# Side-chain changes in an antibody Fv modelled against a Polyangiales peptidylprolyl isomerase

The starting design was a 238-residue antibody Fv that sat against its target, a peptidylprolyl isomerase from Polyangiales, mainly through CDR-L1, CDR-L2 and CDR-H3. Nothing was measured in the laboratory: every structure and outcome was a computational prediction.

Starting design: VH: QVQLLESGGKLVKPGGSLRLSCAASGFTFSKYVMIWIRQAPGKGLEWISYINAKGNRKIYADSLMGRFTISRDNAKNSLYLQMNSLRTEDTAVYYCARDGTEDYGYGDVNIQLAHWGQGTLVTVSS VL: DIVMTQSPLSLPVTPGEPASISCRSSQSLKGELYPFNVEWYLQKPGQSPQLLIYLAQFRASGVPDRFSGSGSGTDFTLKISRVEAEDAGVYYCMQSRQFPLTFGGGTKVEIK

Target: MADAKRQRHPDEPAKITAKHILVKYAGAKKAPESVTRTREEGCLRAQEARSKLEQGASFADVVSEYSEEPGAKSREGSVGTIQRSDVVPQFADAAFELKPGEVSHVVETDYGFHVIMRTE

Predicted complex (target, then binder):
Amino acid sequence: MADAKRQRHPDEPAKITAKHILVKYAGAKKAPESVTRTREEGCLRAQEARSKLEQGASFADVVSEYSEEPGAKSREGSVGTIQRSDVVPQFADAAFELKPGEVSHVVETDYGFHVIMRTE
Amino acid sequence: QVQLLESGGKLVKPGGSLRLSCAASGFTFSKYVMIWIRQAPGKGLEWISYINAKGNRKIYADSLMGRFTISRDNAKNSLYLQMNSLRTEDTAVYYCARDGTEDYGYGDVNIQLAHWGQGTLVTVSS
Amino acid sequence: DIVMTQSPLSLPVTPGEPASISCRSSQSLKGELYPFNVEWYLQKPGQSPQLLIYLAQFRASGVPDRFSGSGSGTDFTLKISRVEAEDAGVYYCMQSRQFPLTFGGGTKVEIK
């Protein structure tokens, strides 16, 4: 992933508001025992979620179907307003380069695969 | 919809024992972490105990010094607190509370006390 | 144990005016993936506590949008944009980062 660790953009906002979908796999950090899919299957499932967003599915619906973050459904995937230091570097790098309304590529952290949307 | 009702609070003498109950309804009790919290008269809130959904992980405030035991009966939708060797400083309203999300077995704390019972008063006095 | 320190202890307010309550932790409450394990509760006179804000900034179900939460690290704030008479009571912050769960000492909001 060529852009996963690139230097902070000079015009990057201090804070953003974002939401995401988190797909887990067996062995990811804090994966529930019920998640048995492999890392490769997890990546493909996150790509499927991203494709549905590109095809016009609502973010809330895709969160409801795909996200394995606890409480994500009731927040519609929101992580709230964050600054770069509030989240892990891989998430921050992808999220802070987005314009409002943009959706990231599939991003891997120790927690699994993320599809991130900046809302503000 | 979600309802929690504590019962069993009464006046007891120092050194006595008392069992509190919390009856749950309006949700799938067996899927949620449950918490006991107390509030001494005119004082703030104090967490005292935690039990996971399965009932096999229990955590207690150190201030209890091993005198209290949390348990649950998922078939009866009931949470319990057995209190032994009661002291005057145990006088408080005791609340049961439910976490805001289902227990997926993560082991993370991340507790949001979204639902509280009305409380039951325990008075420990000579 | 993580100590939660609230200020002020007492907050008399005029209806319609803003209010702000501070909560400071003795240790960072920063999570690994998400920011902060801080909750806010309101205990109205004669009632059980009720959840207002979770994870520092999210309103619980049914909570009016005049309530907002913010903060990071060790410093957290609850704001009420325009206080109403029904907002009277004692406000508590709580950290849910680690056991033991610990509450602030409370802030009593009184309507003048």
């Amino acid at each position: 992933m060529a852009d996963a660790k690139r230097q902070r953009h000079p015009d990057e906002p201090a804070k953003i508001t974002a939401k995401h979908i988190l797909v887990k796999y067996a062995g990811a950090k804090k994966a529930p025992e019920s998640v048995t899919r492999t890392r490769e299957e997890g990546c493909l499932r996150a790509q499927e979620a991203r494709s549905k967003l590109e095809q016009g599915a609502s973010f809330a619906d895709v969160v409801s179907e795909y996200s394995e973050e606890p409480g994500a459904k009731s927040r519609e995937g929101s992580v709230g307003t964050i600054q770069r230091s509030d989240v892990v570097p891989q998430f921050a790098d992808a999220a802070f380069e987005l314009k409002p309304g943009e959706v990231s590529h599939v991003v891997e952290t120790d927690y699994g695969f993320h599809v991130i949307m900046r809302t503000e | 919809q979600v309802q929690l009702l504590e019962s069993g609070g009464k006046l007891v003498k120092p050194g006595g024992s008392l069992r509190l109950s919390c009856a749950a309804s309006g949700f799938t009790f067996s899927k949620y972490v449950m918490i006991w919290i107390r509030q001494a008269p005119g004082k703030g809130l104090e967490w005292i105990s935690y039990i996971n959904a399965k009932g096999n992980r229990k955590i207690y405030a150190d201030s209890l010094m091993g005198r209290f035991t949390i348990s649950r009966d998922n078939a009866k939708n009931s949470l319990y607190l057995q209190m032994n060797s009661l002291r005057t400083e145990d006088t408080a309203v005791y609340y049961c509370a439910r976490d805001g999300t289902e227990d997926y077995g993560y082991g993370d704390v991340n507790i949001q006390l979204a639902h509280w019972g009305q409380g039951t008063l325990v008075t420990v006095s000579s | 144990d993580i100590v939660m320190t609230q200020s002020p202890l007492s907050l008399p307010v005029t209806p319609g005016e803003p209010a702000s309550i501070s909560c400071r932790s003795s240790q960072s409450l920063k999570g690994e993936l998400y920011p902060f394990n801080v909750e806010w509760y309101l205990q109205k006179p004669g009632q059980s506590p009720q959840l207002l804000i979770y994870l520092a900034q999210f309103r619980a179900s049914g909570v009016p949008d005049r309530f907002s939460g913010s903060g990071s690290g060790t410093d957290f704030t609850l704001k009420i944009s325009r206080v109403e008479a029904e907002d009277a009571g004692v406000y508590y912050c709580m950290q849910s980062r680690q056991f033991p769960l610990t509450f602030g000492g409370g802030t009593k909001v009184e309507i003048k």

Binder residues are marked HC (heavy chain) or LC (light chain), and unmarked residues belong to the target. Numbering runs sequentially along each chain, following no antibody scheme.

In CDR-L1, LC Lys30 contacted Ser85 and Asp86, LC Glu32 reached Lys29 and Tyr111, and LC Leu33 lay against Tyr111 and His114. LC Tyr34 hydrogen-bonded to Glu69, and LC Phe36 rested on Asp86. Framework LC Tyr54 met Arg75, while LC Gln57 and LC Phe58 of CDR-L2 together covered Arg75 and Ser78 through Thr81. In CDR-H3, HC Tyr106 lay along target Lys30, Ala31 and Pro32, and HC Asp108 formed a salt bridge with that lysine.

## 1. LC Y54I

The LC Y54I variant was predicted to bind about as tightly as the starting design, which remained the reference (the best design so far). The framework tyrosine had rested against Arg75 in a target helix, whereas the shorter isoleucine only grazed it. That packing therefore seemed dispensable.

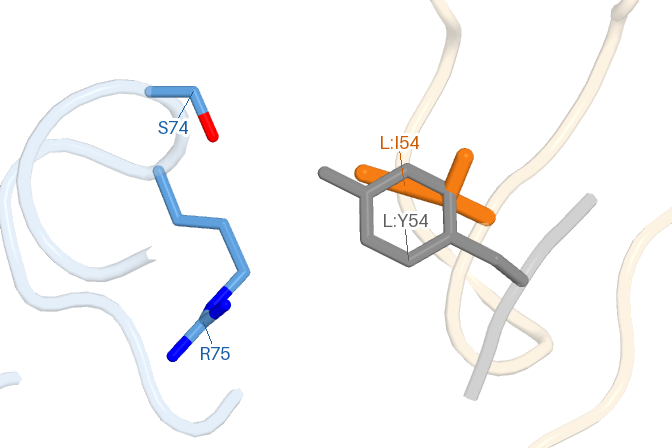
LC Y54I is shown beside Ser74 and Arg75, with the old side chain gray, the new one orange and target residues blue. Dashes in these pictures mark polar contacts in a single prediction; some don't hold up in repeat predictions, and the text doesn't count them.

## 2. LC P35A + LC F36R

LC P35A + LC F36R greatly helped predicted binding and became the reference. Alanine gave up the proline's faint contacts with Val79, Ile82 and Asp86. Arginine kept the phenylalanine's packing against Asp86, adding a salt bridge to it and a hydrogen bond to the Thr81 backbone. Elsewhere, LC Gln57 gained a bond to the Val79 backbone, and LC Glu32 lost its polar links to Lys29 and Tyr111. A cation suits an acidic neighbor, but neither change could be credited alone.

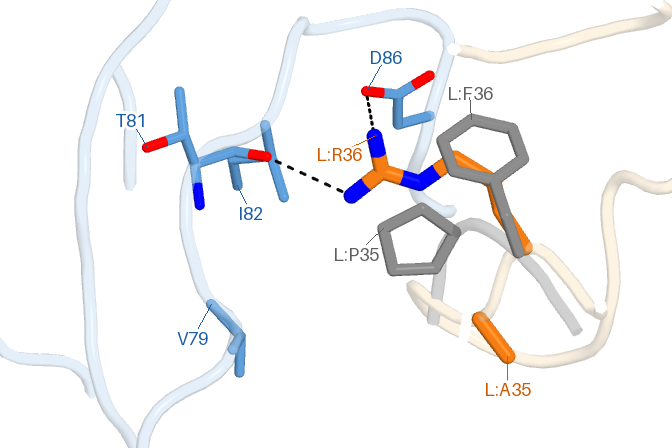
LC P35A + LC F36R is shown with Val79, Thr81, Ile82 and Asp86.

## 3. LC Q57Y

LC Q57Y appeared highly detrimental to predicted binding and was discarded. The glutamine had lain against Gly80 and hydrogen-bonded to the backbone of Val79 and Thr81, while tyrosine merely brushed Thr81. A slim amide probably fitted this target strand in a way that a bulky ring could not.

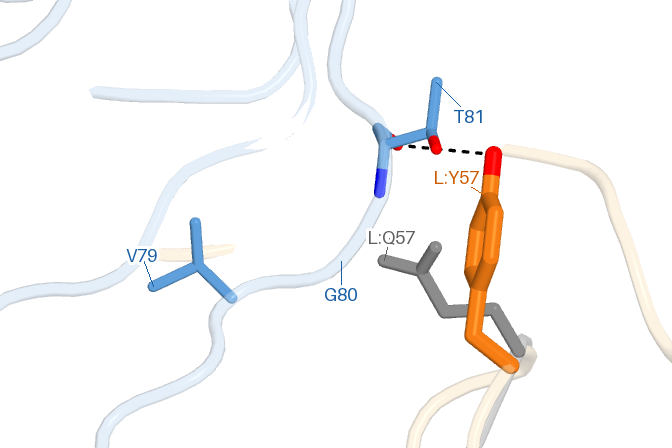
LC Q57Y is shown with Val79, Gly80 and Thr81.

## 4. LC Y34F + LC Q57P

In modelled binding, LC Y34F + LC Q57P was far inferior to the reference and was dropped. Without the hydroxyl, phenylalanine lost the hydrogen bonds to Glu69 and Arg75, although it contacted His20, Glu69, Val79 and Val87. Proline, which cannot donate a hydrogen bond, lost the glutamine's hold on the Val79 to Thr81 strand. Either loss could have been responsible.

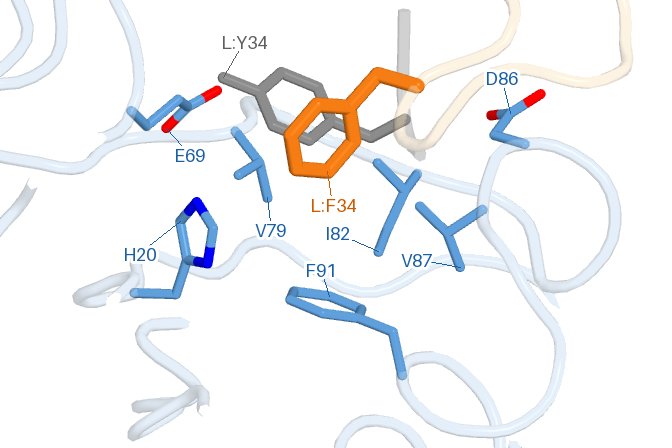
LC Y34F is shown with nearby residues including His20, Glu69, Val79 and Val87.

## 5. LC R36Q

Relative to the reference, LC R36Q seemed to leave predicted complex formation unaffected, and arginine was retained. Glutamine scarcely reached Asp86, losing both the salt bridge and the Thr81 backbone bond, while LC Glu32 regained its bond to Tyr111. The gain in variant 2 may thus have owed more to removing phenylalanine or proline than to adding a charge.

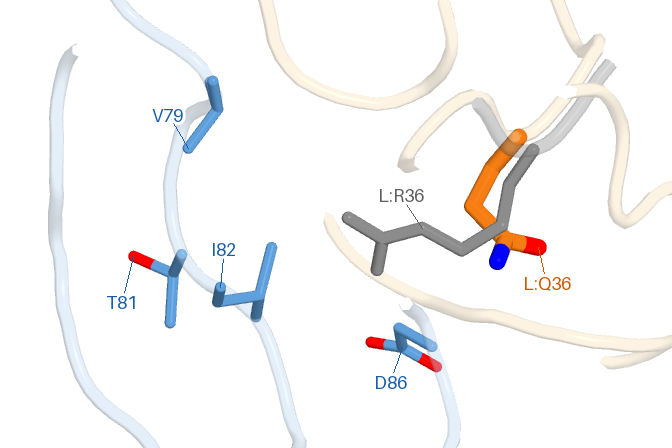
LC R36Q is shown with Val79, Thr81, Ile82 and Asp86.

## 6. LC E32D

Variant LC E32D was predicted to be affinity-enhancing and became the reference. Like glutamate, aspartate lay against target Lys30 and Tyr111, but it also formed a salt bridge with the former and a hydrogen bond with the latter. The shorter side chain presumably placed its carboxylate better between them. Framework LC Ser72 also gained a hydrogen bond to Asp86.

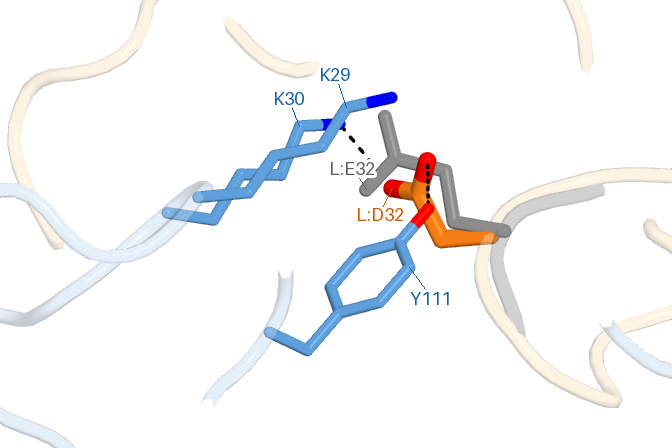
LC E32D is shown with target Lys29, Lys30 and Tyr111.

## 7. HC D108W

The HC D108W complex was computed to be about as tight as the reference, so the change was not kept. This CDR-H3 position exchanged a salt bridge with target Lys30 for ring packing against it. Either the packing compensated or the charge pair had contributed little.

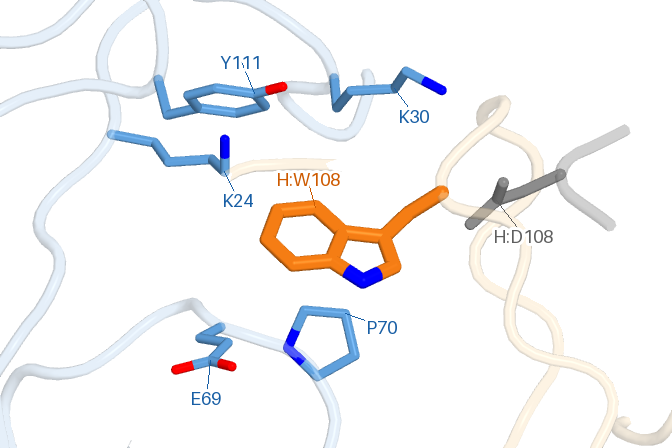
HC D108W is shown near target Lys24, Lys30, Glu69, Pro70 and Tyr111, with the old binder superimposed on the new pose.

## 8. LC Y34D + LC F58Y

LC Y34D + LC F58Y severely hurt predicted binding and was rejected. LC Tyr34 had engaged Glu69, Arg75 and Val79, and LC Phe58 had covered Arg75 and Ser78 through Gly80. The variant could not be placed reliably, so no new contacts explained the result. Repulsion between the aspartate and Glu69 was one possibility.

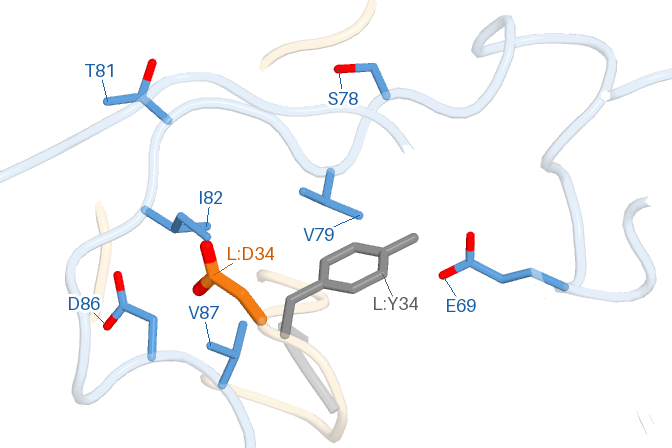
LC Y34D is shown with residues including Glu69, Val79, Asp86 and Val87.

## 9. HC Y106L + LC F58N

HC Y106L + LC F58N appeared very damaging to modelled binding and was set aside. The Fv adopted a different pose. Leucine left the tyrosine's site on target Lys30 and Ala31 and only skimmed Pro70, while asparagine bonded to Asp86, away from the phenylalanine's patch around Val79. One or both rings had probably helped hold the original orientation.

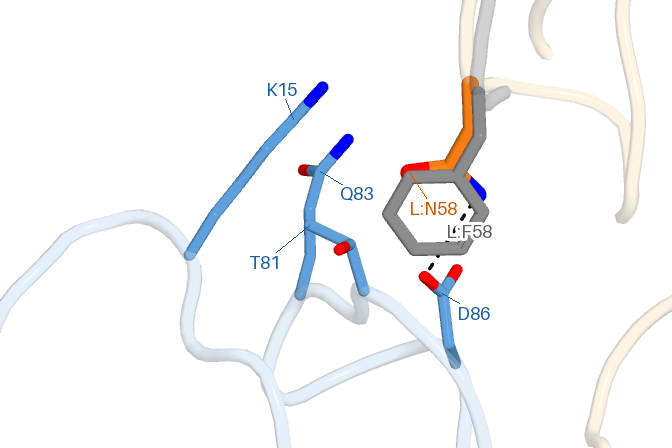
LC F58N is shown with Lys15, Thr81, Gln83 and Asp86, with the old binder superimposed on the new pose.

## 10. HC Y106D + LC L33M

HC Y106D + LC L33M made the binder inferior in predicted affinity, leaving the reference unchanged. Aspartate still touched target Lys30 but lost the bond to its backbone and the contact with Ala31. LC Leu33 had nestled against Phe91, Tyr111 and His114, with a backbone-to-backbone hydrogen bond to Val88. Methionine lacked that bond and met Leu22, Glu69 and Tyr111. The costs of the two changes could not be separated.

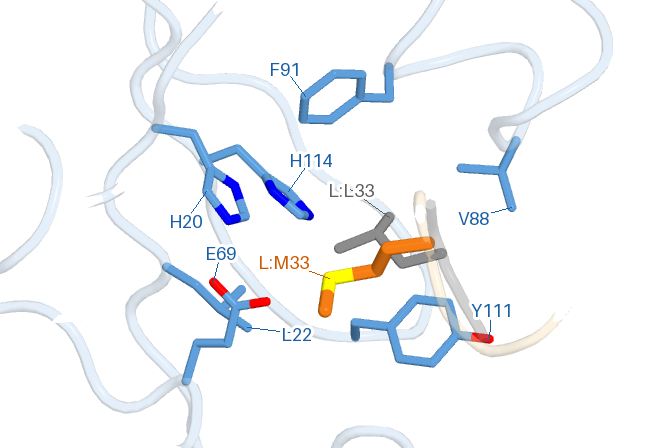
LC L33M is shown with residues including Leu22, Glu69, Val88 and Tyr111.

## 11. HC T101A + LC L33F

HC T101A + LC L33F was predicted to disfavor complex formation and was not carried forward. Alanine lost the threonine's CDR-H3 contact with Pro70. Phenylalanine kept the leucine's aromatic neighbors and also pressed against His20, Val87 and Val88, but the backbone bond to Val88 disappeared. The broader packing apparently did not offset the losses at one or both sites.

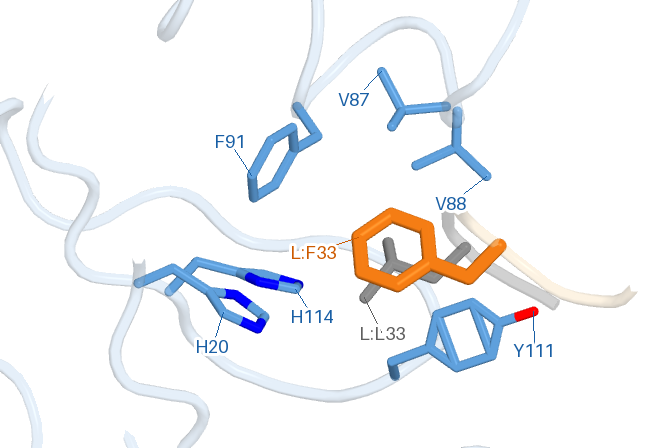
LC L33F is shown with His20, Val87, Val88, Phe91, Tyr111 and His114.

## 12. LC L33E

Variant LC L33E was computed to be strongly affinity-lowering and was discarded. Glutamate retained contact with Tyr111 but lost Phe91, His114 and the Val88 backbone bond. It also brought a negative charge close to Glu69. Repulsion and the cost of burying a carboxylate in a largely hydrophobic pocket probably both contributed.

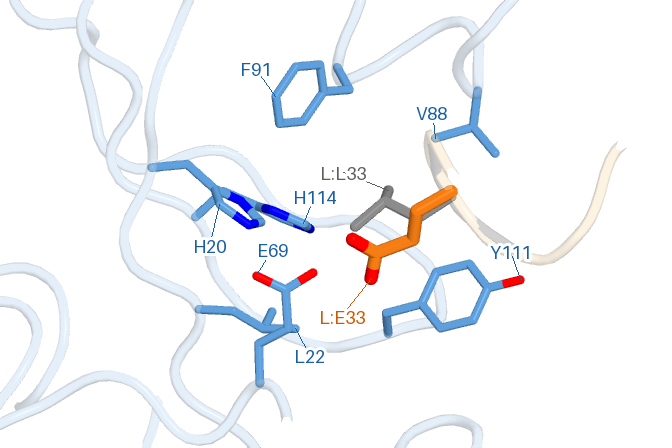
LC L33E is shown with residues including Glu69, Phe91, Tyr111 and His114.

## 13. HC T101I + LC Y34W

The HC T101I + LC Y34W variant was predicted to bind more tightly than the reference and replaced it. Isoleucine preserved the contact with Pro70, offering a more hydrophobic surface. Tryptophan kept the hydrogen bond to Glu69 and the Val79 contact, traded the Arg75 hydrogen bond for packing, and reached Val87. An indole combines a donor with a broad ring, which plausibly suited this mixed surface, although neither change was tested alone.

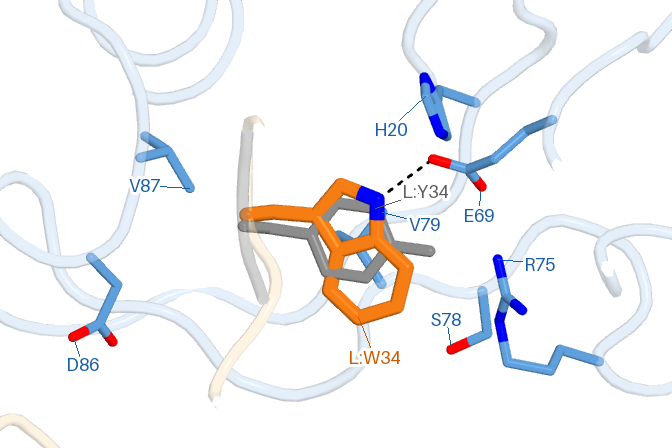
LC Y34W is shown with residues including Glu69, Arg75, Val79 and Val87.

## 14. LC Q57H

LC Q57H hurt predicted binding, and glutamine stayed. Histidine made only glancing contact with Thr81, losing the bond to its backbone and the packing against Gly80. Although polar, the rigid ring seemed unable to reproduce the amide's fit along the strand.

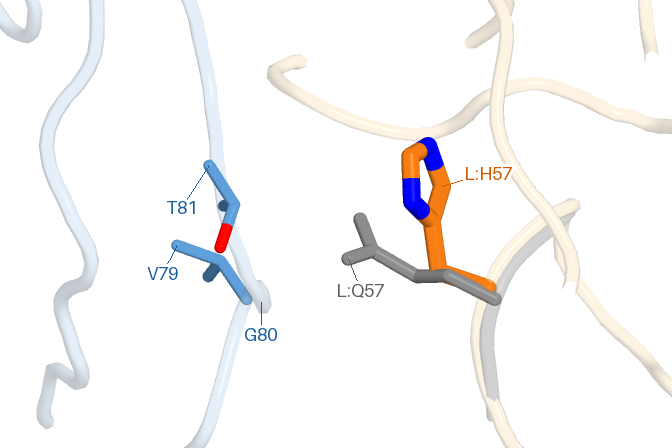
LC Q57H is shown with Val79, Gly80 and Thr81.

## 15. LC Y54W

LC Y54W appeared detrimental to computed binding and was not adopted. Tryptophan lay against Arg75 as tyrosine had, so the contacts did not explain the decline. Because isoleucine had been tolerated earlier, excess bulk was a possible cause.

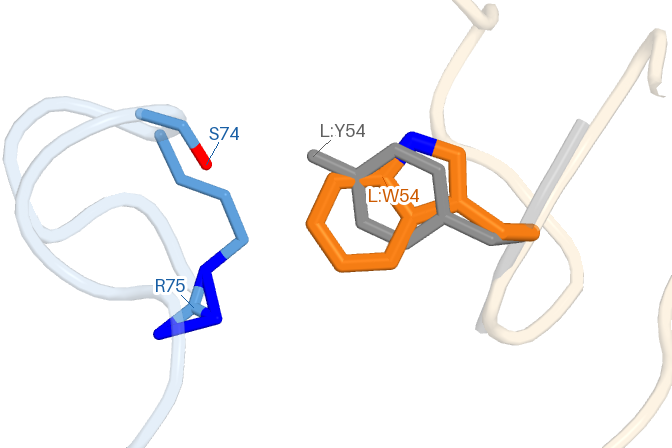
LC Y54W is shown with Ser74 and Arg75.

## 16. LC L33Q

In expected affinity, LC L33Q was inferior to the reference and was dropped. Glutamine preserved the Val88 backbone bond and still touched Tyr111, but lost the leucine's packing against Val88 and His114 and its backbone bond to Tyr111. Even an uncharged polar side chain seemed a poorer match for this pocket.

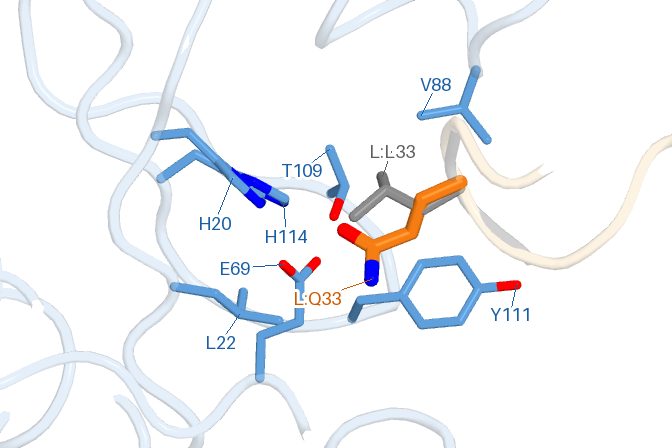
LC L33Q is shown with residues including Val88, Tyr111 and His114.

## The final design and what the target favored

The best design was variant 13, which carried HC T101I + LC E32D + LC Y34W + LC P35A + LC F36R. It was predicted to bind far better than the starting design, and its interface was modelled with confidence.

Final design: VH: QVQLLESGGKLVKPGGSLRLSCAASGFTFSKYVMIWIRQAPGKGLEWISYINAKGNRKIYADSLMGRFTISRDNAKNSLYLQMNSLRTEDTAVYYCARDGIEDYGYGDVNIQLAHWGQGTLVTVSS VL: DIVMTQSPLSLPVTPGEPASISCRSSQSLKGDLWARNVEWYLQKPGQSPQLLIYLAQFRASGVPDRFSGSGSGTDFTLKISRVEAEDAGVYYCMQSRQFPLTFGGGTKVEIK

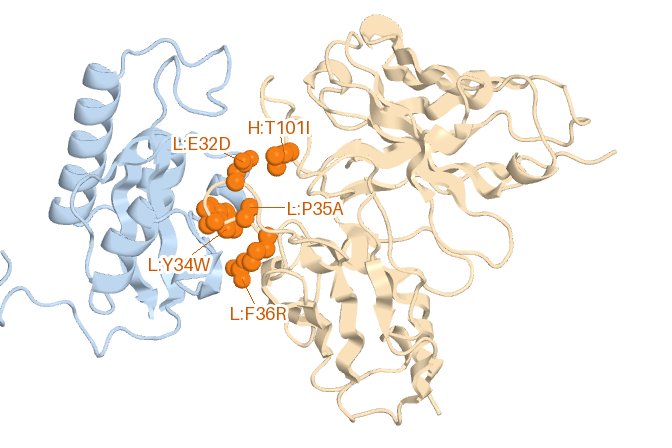
The whole final complex is shown with the target pale blue, the binder pale orange and side chains that differ from the start as orange spheres.

The predictions favored an interface carried largely by CDR-L1: a short acid at LC 32 between target Lys30 and Tyr111, leucine at LC 33 against Val88, Tyr111 and His114, and an aromatic hydrogen-bond donor at LC 34 facing Glu69. Alanine at LC 35 worked with either arginine or glutamine at LC 36, so the Asp86 salt bridge appeared optional. In CDR-L2, glutamine at LC 57 was preferred for bonding to the target backbone. Phenylalanine at LC 58 over the Val79 patch, isoleucine at HC 101 on Pro70 and tyrosine at HC 106 along the target Lys30 loop completed the main packing, although these preferences, like that at LC 34, rested on paired changes.

LC 54 tolerated isoleucine and HC 108 tolerated tryptophan, both without gain. The predictions disfavored acidic or polar side chains at LC 33, rings at LC 57 and tryptophan at LC 54, as well as the paired changes that put small polar residues at LC 34, LC 58 or HC 106.